# Mutating a minibinder against a Flammeovirga YceI family protein

The binder covers a surface where aromatic and aliphatic side chains from the target's strands, loops and short helical stretches lie beside a charged, polar segment. The target is a YceI family protein from Flammeovirga, possibly a single domain of it, and the binder has 64 residues. Nothing here has been measured: the structures and all effects on binding are computed.

Target: MKHIIVATILLILGLSTRGFSQENGMSEVKFSISKVFWNVKGSFDKLNYTIQFNPEDIENAKIFGRVSIADINTSEEKRDHHLQAEEWFDSADFPEIKISSSTIKALKGNQFEGLFTITMKGVSKEKNIHFKVIDEEGIRYLESEFTLSLEDYAIGGGAASYVVGNTVTVQLKLMY

Starting binder: MKVIYKGTSPKMRKIAEEIILFMFDKPTDDDTLTVTEETDDDGKPYLRFYINYKGEDRIEDIYL

Folding the sequences together gives this model.
């Protein structure tokens, strides 16, 4: 009886996961690093996220996301490979970036503020993130822009610091 | 991007190579870069970058 119940639960969870994670064709996560020269831009091409968010039931909100460092795309293969190294993301030991919500509160209109834990290179930091929810033609989008410090996560430095700034701007638009 | 490095220091070349990886957003084969090892009047080393990127000519000096 326990083994049958476990198998049923896994099947139900599998079906729910498929229904939520497969429709990210208009979803995007972009980042940019500012410096004196030409700003490097990048994205993650494969997104894994769950958004349980109803503006009328914020107490039950759950927002989770992860990306694999192996999927980083700055449009330069040598740079993408270099970003895997220990002084950067150290993807051998820390293959993923994760974000998860805890408390979320309503602001004015369609805007919200959530406390999120961002885990990157084995470092977890809490950050208050403003986001908005837009409903366009029956499709909901979570949109946000925020900054991260590479130093806070012990990422980068060395010779690249001559041309790579500390601040990364993240822009996301997630269909849910 | 076509890159030419003019210098003999393995240490300075390694630094230049890391700088180059992050200097340009989306370089193409039409872009060119020449890097030279330099020493100023006070004996301080620097790298000089002769850049043609997206049709723009630029010279940048980076002290090490």
């Amino acid at each position: 009886m326990k083994h049958i119940i476990v198998a049923t639960i896994l099947l139900i969870l599998g079906l729910s996961t498929r229904g939520f994670s497969q429709e990210n064709g208009m979803s995007e996560v972009k980042f940019s690093i500012s410096k004196v020269f030409w700003n490097v831009k990048g994205s993650f091409d494969k997104l894994n996220y769950t958004i349980q968010f109803n503006p009328e039931d914020i107490e039950n909100a759950k927002i989770f996301g992860r990306v694999s460092i192996a999927d980083i795309n700055t449009s330069e293969e040598k740079r993408d490979h270099h970003l895997q190294a220990e002084e950067w993301f150290d993807s051998a030991d820390f293959p993923e970036i994760k974000i998860s919500s805890s408390t979320i509160k309503a602001l004015k209109g369609n805007q919200f503020e959530g406390l999120f834990t961002i885990t990157m290179k084995g470092v977890s930091k809490e950050k208050n993130i403003h986001f908005k929810v837009i409903d366009e033609e029956g499709i909901r989008y979570l949109e946000s822009e925020f900054t991260l410090s590479l130093e806070d996560y012990a990422i980068g430095g060395g010779a690249a610091s001559y041309v790579v700034g500390n601040t990364v701007t993240v822009q996301l638009k997630l269909m849910y | 991007m076509k890159v030419i490095y003019k210098g003999t220091s393995p240490k300075m070349r390694k630094i230049a190579e890391e700088i180059i990886l992050f200097m340009f957003d989306k370089p193409t084969d039409d872009d060119t870069l020449t890097v030279t090892e330099e020493t100023d009047d006070d004996g301080k080393p620097y790298l000089r970058f002769y850049i043609n990127y997206k049709g723009e000519d630029r010279i940048e000096d980076i002290y090490l």

Each candidate is compared with the parent sequence, the best design up to that point. Mutated residues belong to the binder, and the partners they touch belong to the target.

## Candidate 1: I19R+L64V

Problem. Helical Ile19 rests against the target's Ala159, Tyr162 and Val163, and terminal Leu64 against Tyr162. What do arginine and valine do here?

Solution. The pair is predicted to impair binding severely. No reliable complex emerges. A long, charged arginine probably suits this nonpolar patch poorly, though the valine may share the blame.

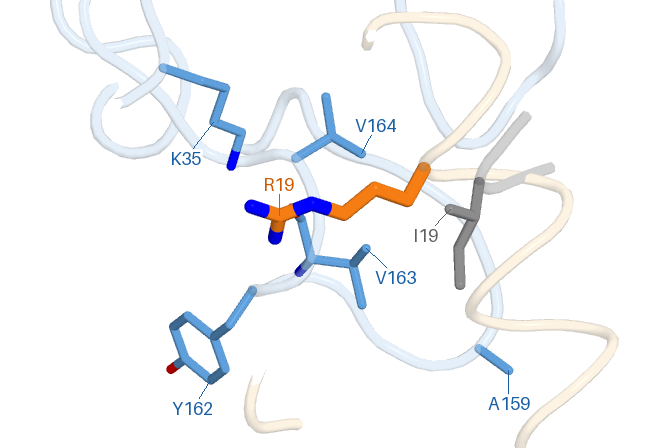
I19R near target Ala159, Tyr162 and Val163, with the old side chain gray, the new one orange and target residues blue. Each close-up shows one of several predicted models, with close polar atoms joined by dashes; the discussion ignores those that don't recur across predictions.

## Candidate 2: F22I+M23D

Problem. In the same helix, Phe22 sits among the target's Arg79, His82, Leu83, Trp88, Ala160 and Val164, while Met23 touches Phe37. How do isoleucine and aspartate compare?

Solution. The modelled interaction gets weaker. The binder's placement becomes uncertain. Underfilling the pocket or putting a charge against Phe37 could each be responsible.

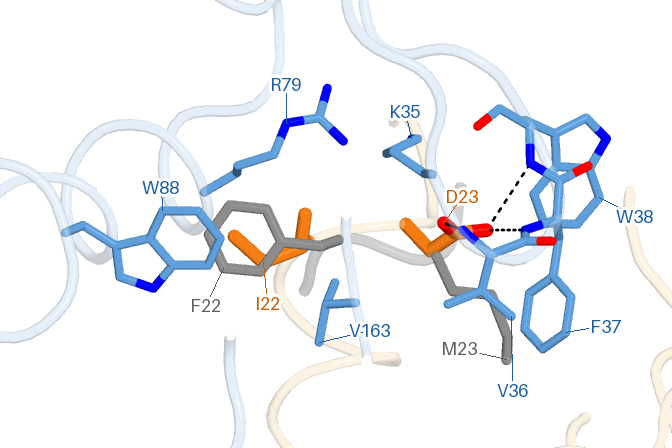
F22I+M23D near target Phe37, Trp38, Arg79 and Trp88.

## Candidate 3: R58D

Problem. Arg58, on the binder's last strand, lies against the target's Trp38. What follows from reversing its charge?

Solution. This mutation is predicted to be harmful. No dependable binding mode is found. Arginine can lie along an aromatic ring, which short, negative aspartate presumably cannot imitate.

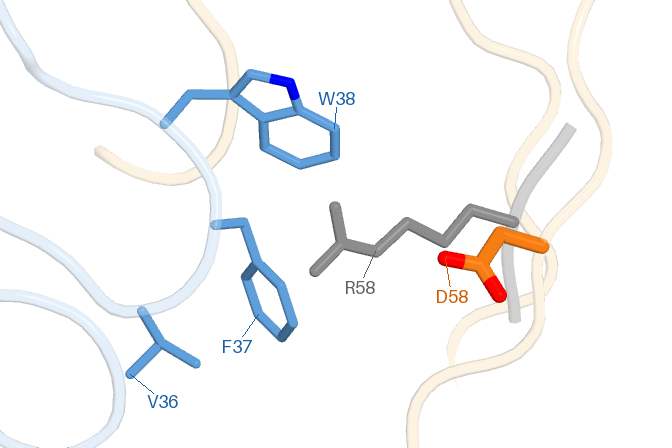
R58D near target Val36, Phe37 and Trp38.

## Candidate 4: M23F

Problem. Met23 contacts the target's Phe37. What happens when it becomes aromatic too?

Solution. Phenylalanine is predicted to weaken binding. The complex cannot be modelled with confidence. Since nonpolar character is preserved, the site may need methionine's slim, flexible shape.

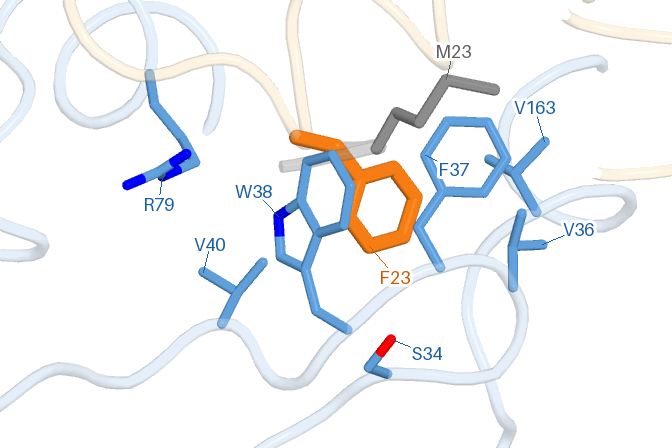
M23F near target Val36, Phe37 and Trp38.

## Candidate 5: D25N

Problem. Asp25, in the loop after the helix, hydrogen-bonds to the backbone of the target's Lys41 and, through its own backbone, to Arg79. What does removing its charge do?

Solution. The change is predicted to improve binding, and D25N enters the parent sequence. Asn25 hydrogen-bonds to Arg79 and the backbone of Asn39. A neutral amide both donates and accepts hydrogen bonds, and may be easier to bury near the target's Glu76.

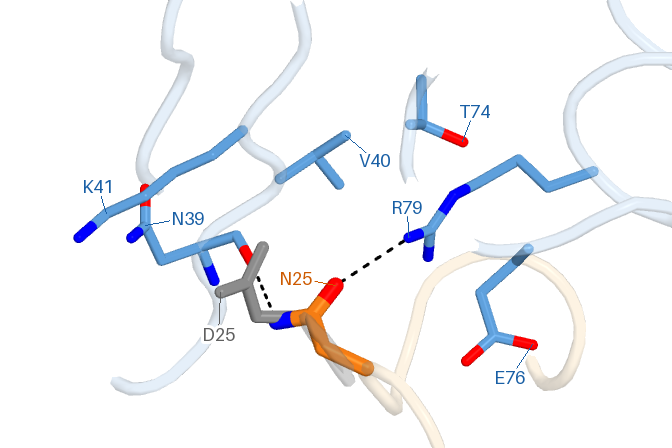
D25N near target Asn39, Lys41, Glu76 and Arg79.

## Candidate 6: L21F+F22M

Problem. Leu21 touches the target's Lys78 and His82, and Phe22 occupies the pocket, now also reaching Val40. What if the ring moves to 21 and methionine takes 22?

Solution. This arrangement is predicted to impair binding. Phe21 keeps His82 but loses Lys78. Met22 picks up Trp38 and Val163 while giving up His82, Ala160 and Val164. Despite a new salt bridge from binder Lys14 to target Glu87, the pocket may be less well filled, though neither mutation is tested alone.

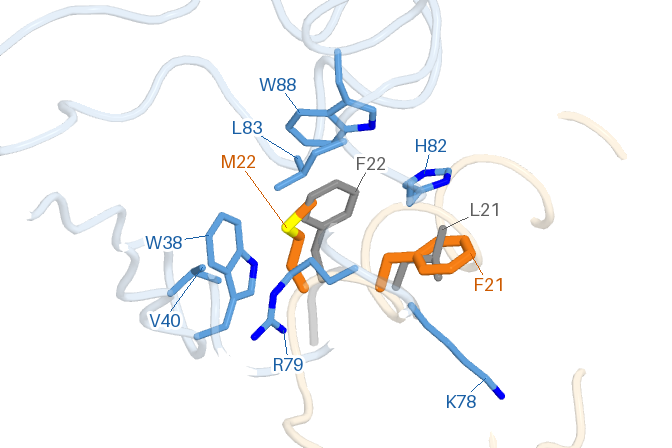
L21F+F22M near target Lys78, Arg79, His82 and Trp88.

## Candidate 7: I19A+K26R

Problem. Ile19 meets the target's Ala159, Tyr162 and Val163; loop residue Lys26 touches Ser75 and makes a backbone hydrogen bond to Glu76. How do alanine and arginine fare?

Solution. The modelled interaction gets stronger, so both mutations are carried forward. Ala19 touches only Val163, and Arg26 keeps lysine's contacts. Binder Ile15 now reaches Tyr162, and binder Glu18 hydrogen-bonds to His82. A smaller residue 19 may let the helix settle differently, but the credit cannot be divided.

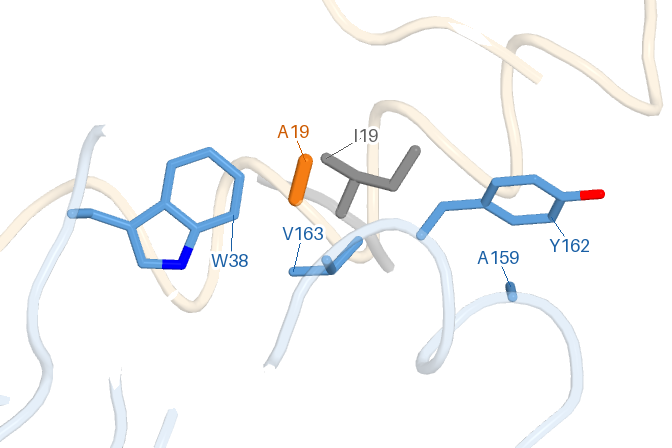
I19A near target Ala159, Tyr162 and Val163.

## Candidate 8: F24I+R26F

Problem. Loop residue Phe24 now engages the target only through a backbone hydrogen bond to Arg79, while Arg26 lies along Ser75 and Glu76. What do isoleucine and phenylalanine bring?

Solution. Together they are predicted to weaken binding greatly. Ile24 loses the hydrogen bond and only grazes Arg79. Phe26 keeps arginine's contacts but offers no positive charge to this acidic stretch. Either could matter.

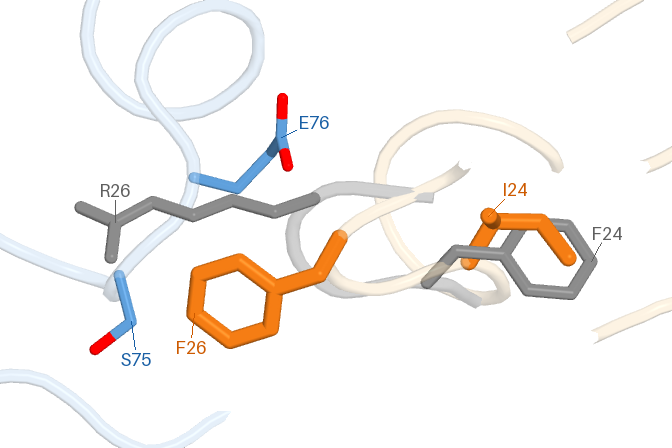
F24I+R26F near target Ser75 and Glu76.

## Candidate 9: L64F

Problem. Leu64 leans on the target's Tyr162. Does a ring make a difference?

Solution. The swap is predicted to be harmless but no help, and the parent sequence stays. Phe64 also contacts Tyr162, suggesting that this chain end accepts either large nonpolar residue.

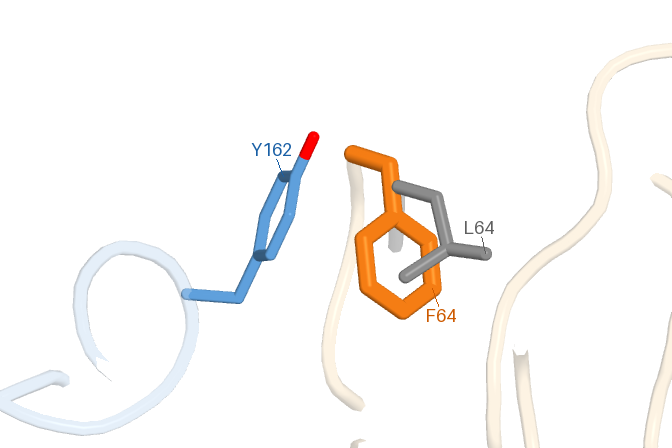
L64F beside target Tyr162.

## Candidate 10: F24L

Problem. Phe24 offers the target's Arg79 a backbone hydrogen bond. How does leucine perform in its place?

Solution. Binding is predicted to weaken. Like isoleucine, leucine loses that bond, and in both cases binder Arg58 also loses a hydrogen bond to the backbone of Phe37. The ring may hold the binder's loop in shape, positioning its backbone for Arg79.

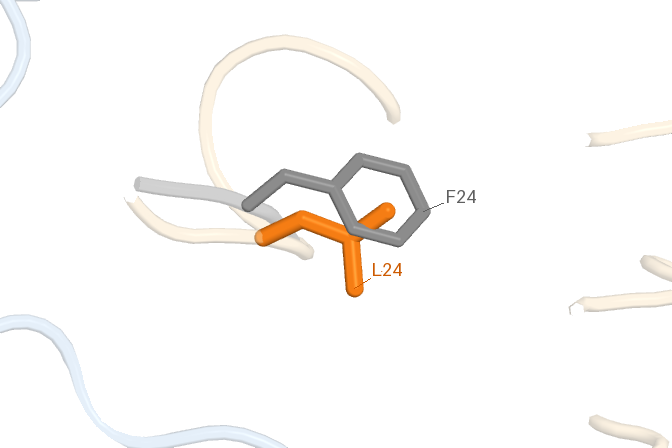
F24L, with no target residue close enough to be drawn.

## Candidate 11: E18H+E60V

Problem. Helical Glu18 hydrogen-bonds to the target's His82 and Trp88 and touches Ala159, Ala160 and Val163. Strand residue Glu60 rests on Phe37. What is the effect of histidine and valine?

Solution. The combination is predicted to be very harmful. No trustworthy complex is obtained. Histidine probably cannot reproduce the carboxylate's hydrogen bonds, although shortening residue 60 may contribute.

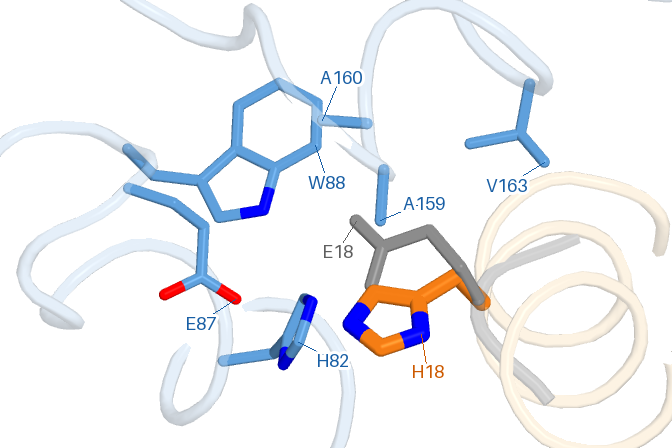
E18H near target His82, Trp88 and Ala160.

## Candidate 12: L21I

Problem. Leu21 contacts the target's Lys78 and His82, with a backbone hydrogen bond to Arg79. What changes with its isomer?

Solution. Isoleucine is predicted to strengthen binding and joins the parent sequence. It trades Lys78 for contact with Arg79, keeping His82 and the hydrogen bond; branching nearer the backbone may fit better here. Binder Arg58 again loses its hydrogen bond to Phe37, so that bond seems dispensable.

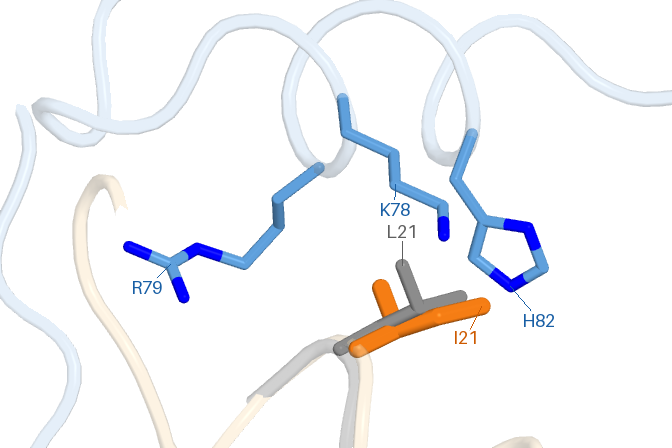
L21I near target Lys78, Arg79 and His82.

## Candidate 13: E18V+E60K

Problem. Glu18 still bonds to the target's His82 and Trp88, and Glu60 still meets Phe37. What happens with valine and lysine?

Solution. These mutations are predicted to impair binding. Lys60 keeps Phe37, but Val18 makes no hydrogen bonds and touches only Ala160 and Val163. Binder Phe22 also loses His82, Leu83 and Val163. Glu18 may help seat the helix, though it is never changed without Glu60.

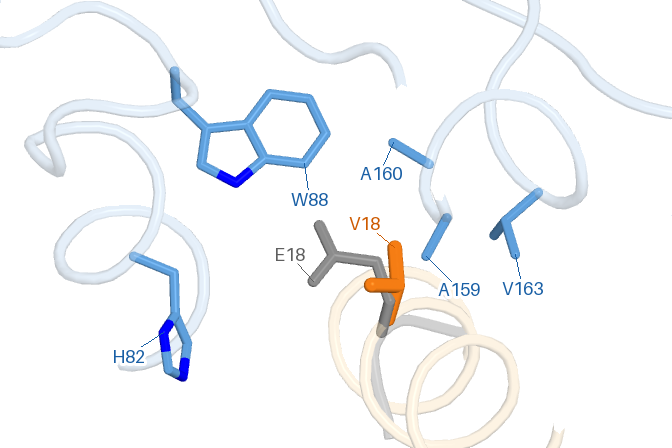
E18V near target His82, Trp88, Ala160 and Val163.

## Candidate 14: F22D+N25D

Problem. Phe22 fills the pocket lined by the target's Val40, Leu83, Trp88 and Val164, and Asn25 touches Ser75 and bonds to Arg79. How does aspartate do at both?

Solution. The modelled interaction gets much weaker. The binder finds no convincing placement. Burying a charge in a largely nonpolar pocket is the likely main cost, and the second mutation undoes the favorable D25N.

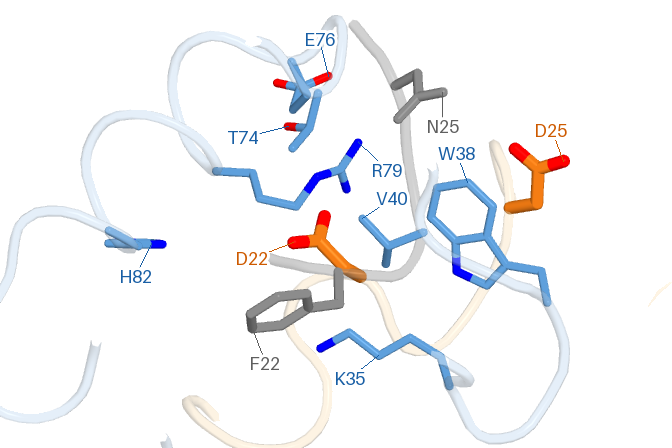
F22D+N25D near target Trp38, Val40, Glu76 and Arg79.

## Candidate 15: R13K+F22W

Problem. Helical Arg13 has no lasting contact with the target, whereas Phe22 sits in its pocket. What results from lysine and tryptophan?

Solution. The pair is predicted to be helpful, and both are kept. Lys13 likewise stays off the target. Trp22 gains Trp38, loses His82 and retains Val40, Arg79, Leu83, Trp88, Val163 and Val164. The larger ring probably fills the pocket better, even though binder Glu18 loses its hydrogen bond to Trp88.

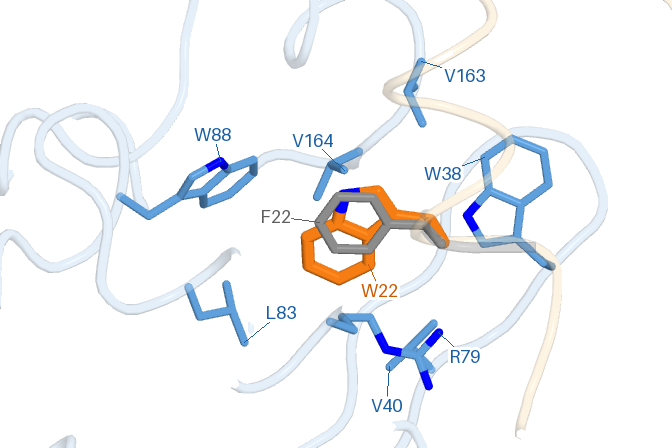
F22W near target Trp38, Val40, Leu83 and Trp88.

## Candidate 16: W22F+Y63I

Problem. Trp22 spans the pocket from the target's Trp38 to Trp88, and strand residue Tyr63 just brushes Tyr162. What do phenylalanine and isoleucine do?

Solution. They are predicted to weaken binding, so the parent sequence stands. Phe22 keeps tryptophan's partners and regains His82, binder Glu18 bonds to Trp88 again, and Ile63 remains marginal. These contacts do not explain the decline. It fits a preference for the larger ring, but Y63I could also be responsible.

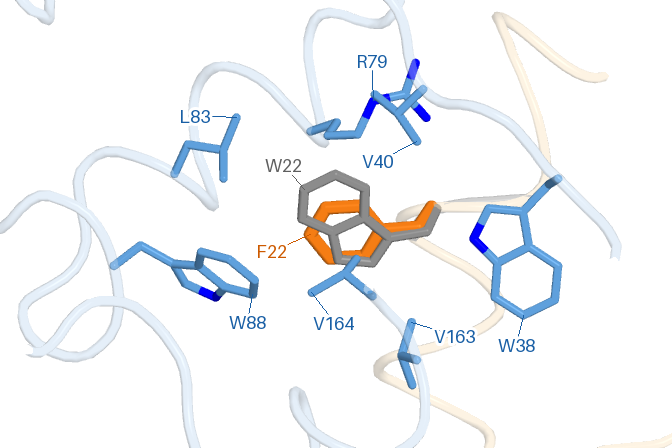
W22F near target Trp38, Val40, Leu83 and Trp88.

## The final design

The best design is candidate 15, carrying R13K+I19A+L21I+F22W+D25N+K26R. It is predicted to bind far better than the start, with a confidently modelled interface in which Arg26 also forms a salt bridge with the target's Glu77.

Final binder: MKVIYKGTSPKMKKIAEEAIIWMFNRPTDDDTLTVTEETDDDGKPYLRFYINYKGEDRIEDIYL

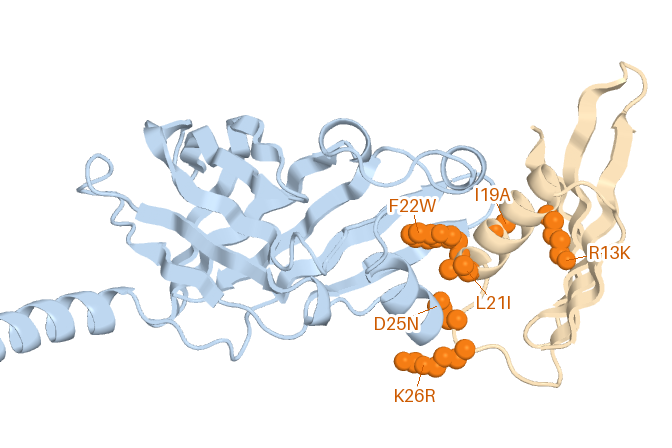
The final complex, with the target pale blue, the binder pale orange and side chains that differ from the start as orange spheres.

## What the predictions favor against this target

The predictions favor a large aromatic residue, preferably tryptophan, at binder position 22, in the pocket formed by the target's Trp38, Val40, Leu83, Trp88, Val163 and Val164. Beside it, the target's Arg79 takes hydrogen bonds from the backbone of residues 21, 22 and 24 and from Asn25. Isoleucine suits 21, phenylalanine 24 and a neutral amide 25.

Flexible Met23 and long Arg58 are favored near the target's Phe37 and Trp38, while leucine or phenylalanine serves at 64 against Tyr162. Paired mutations give less certain support to Glu18 by the target's His82, small Ala19 by Val163, and Arg26 along its acidic stretch.

The predictions argue against smaller or charged residues at 22, arginine at 19, aspartate at 23, 25 or 58, phenylalanine at 23, and replacing the ring at 24 with a branched aliphatic side chain.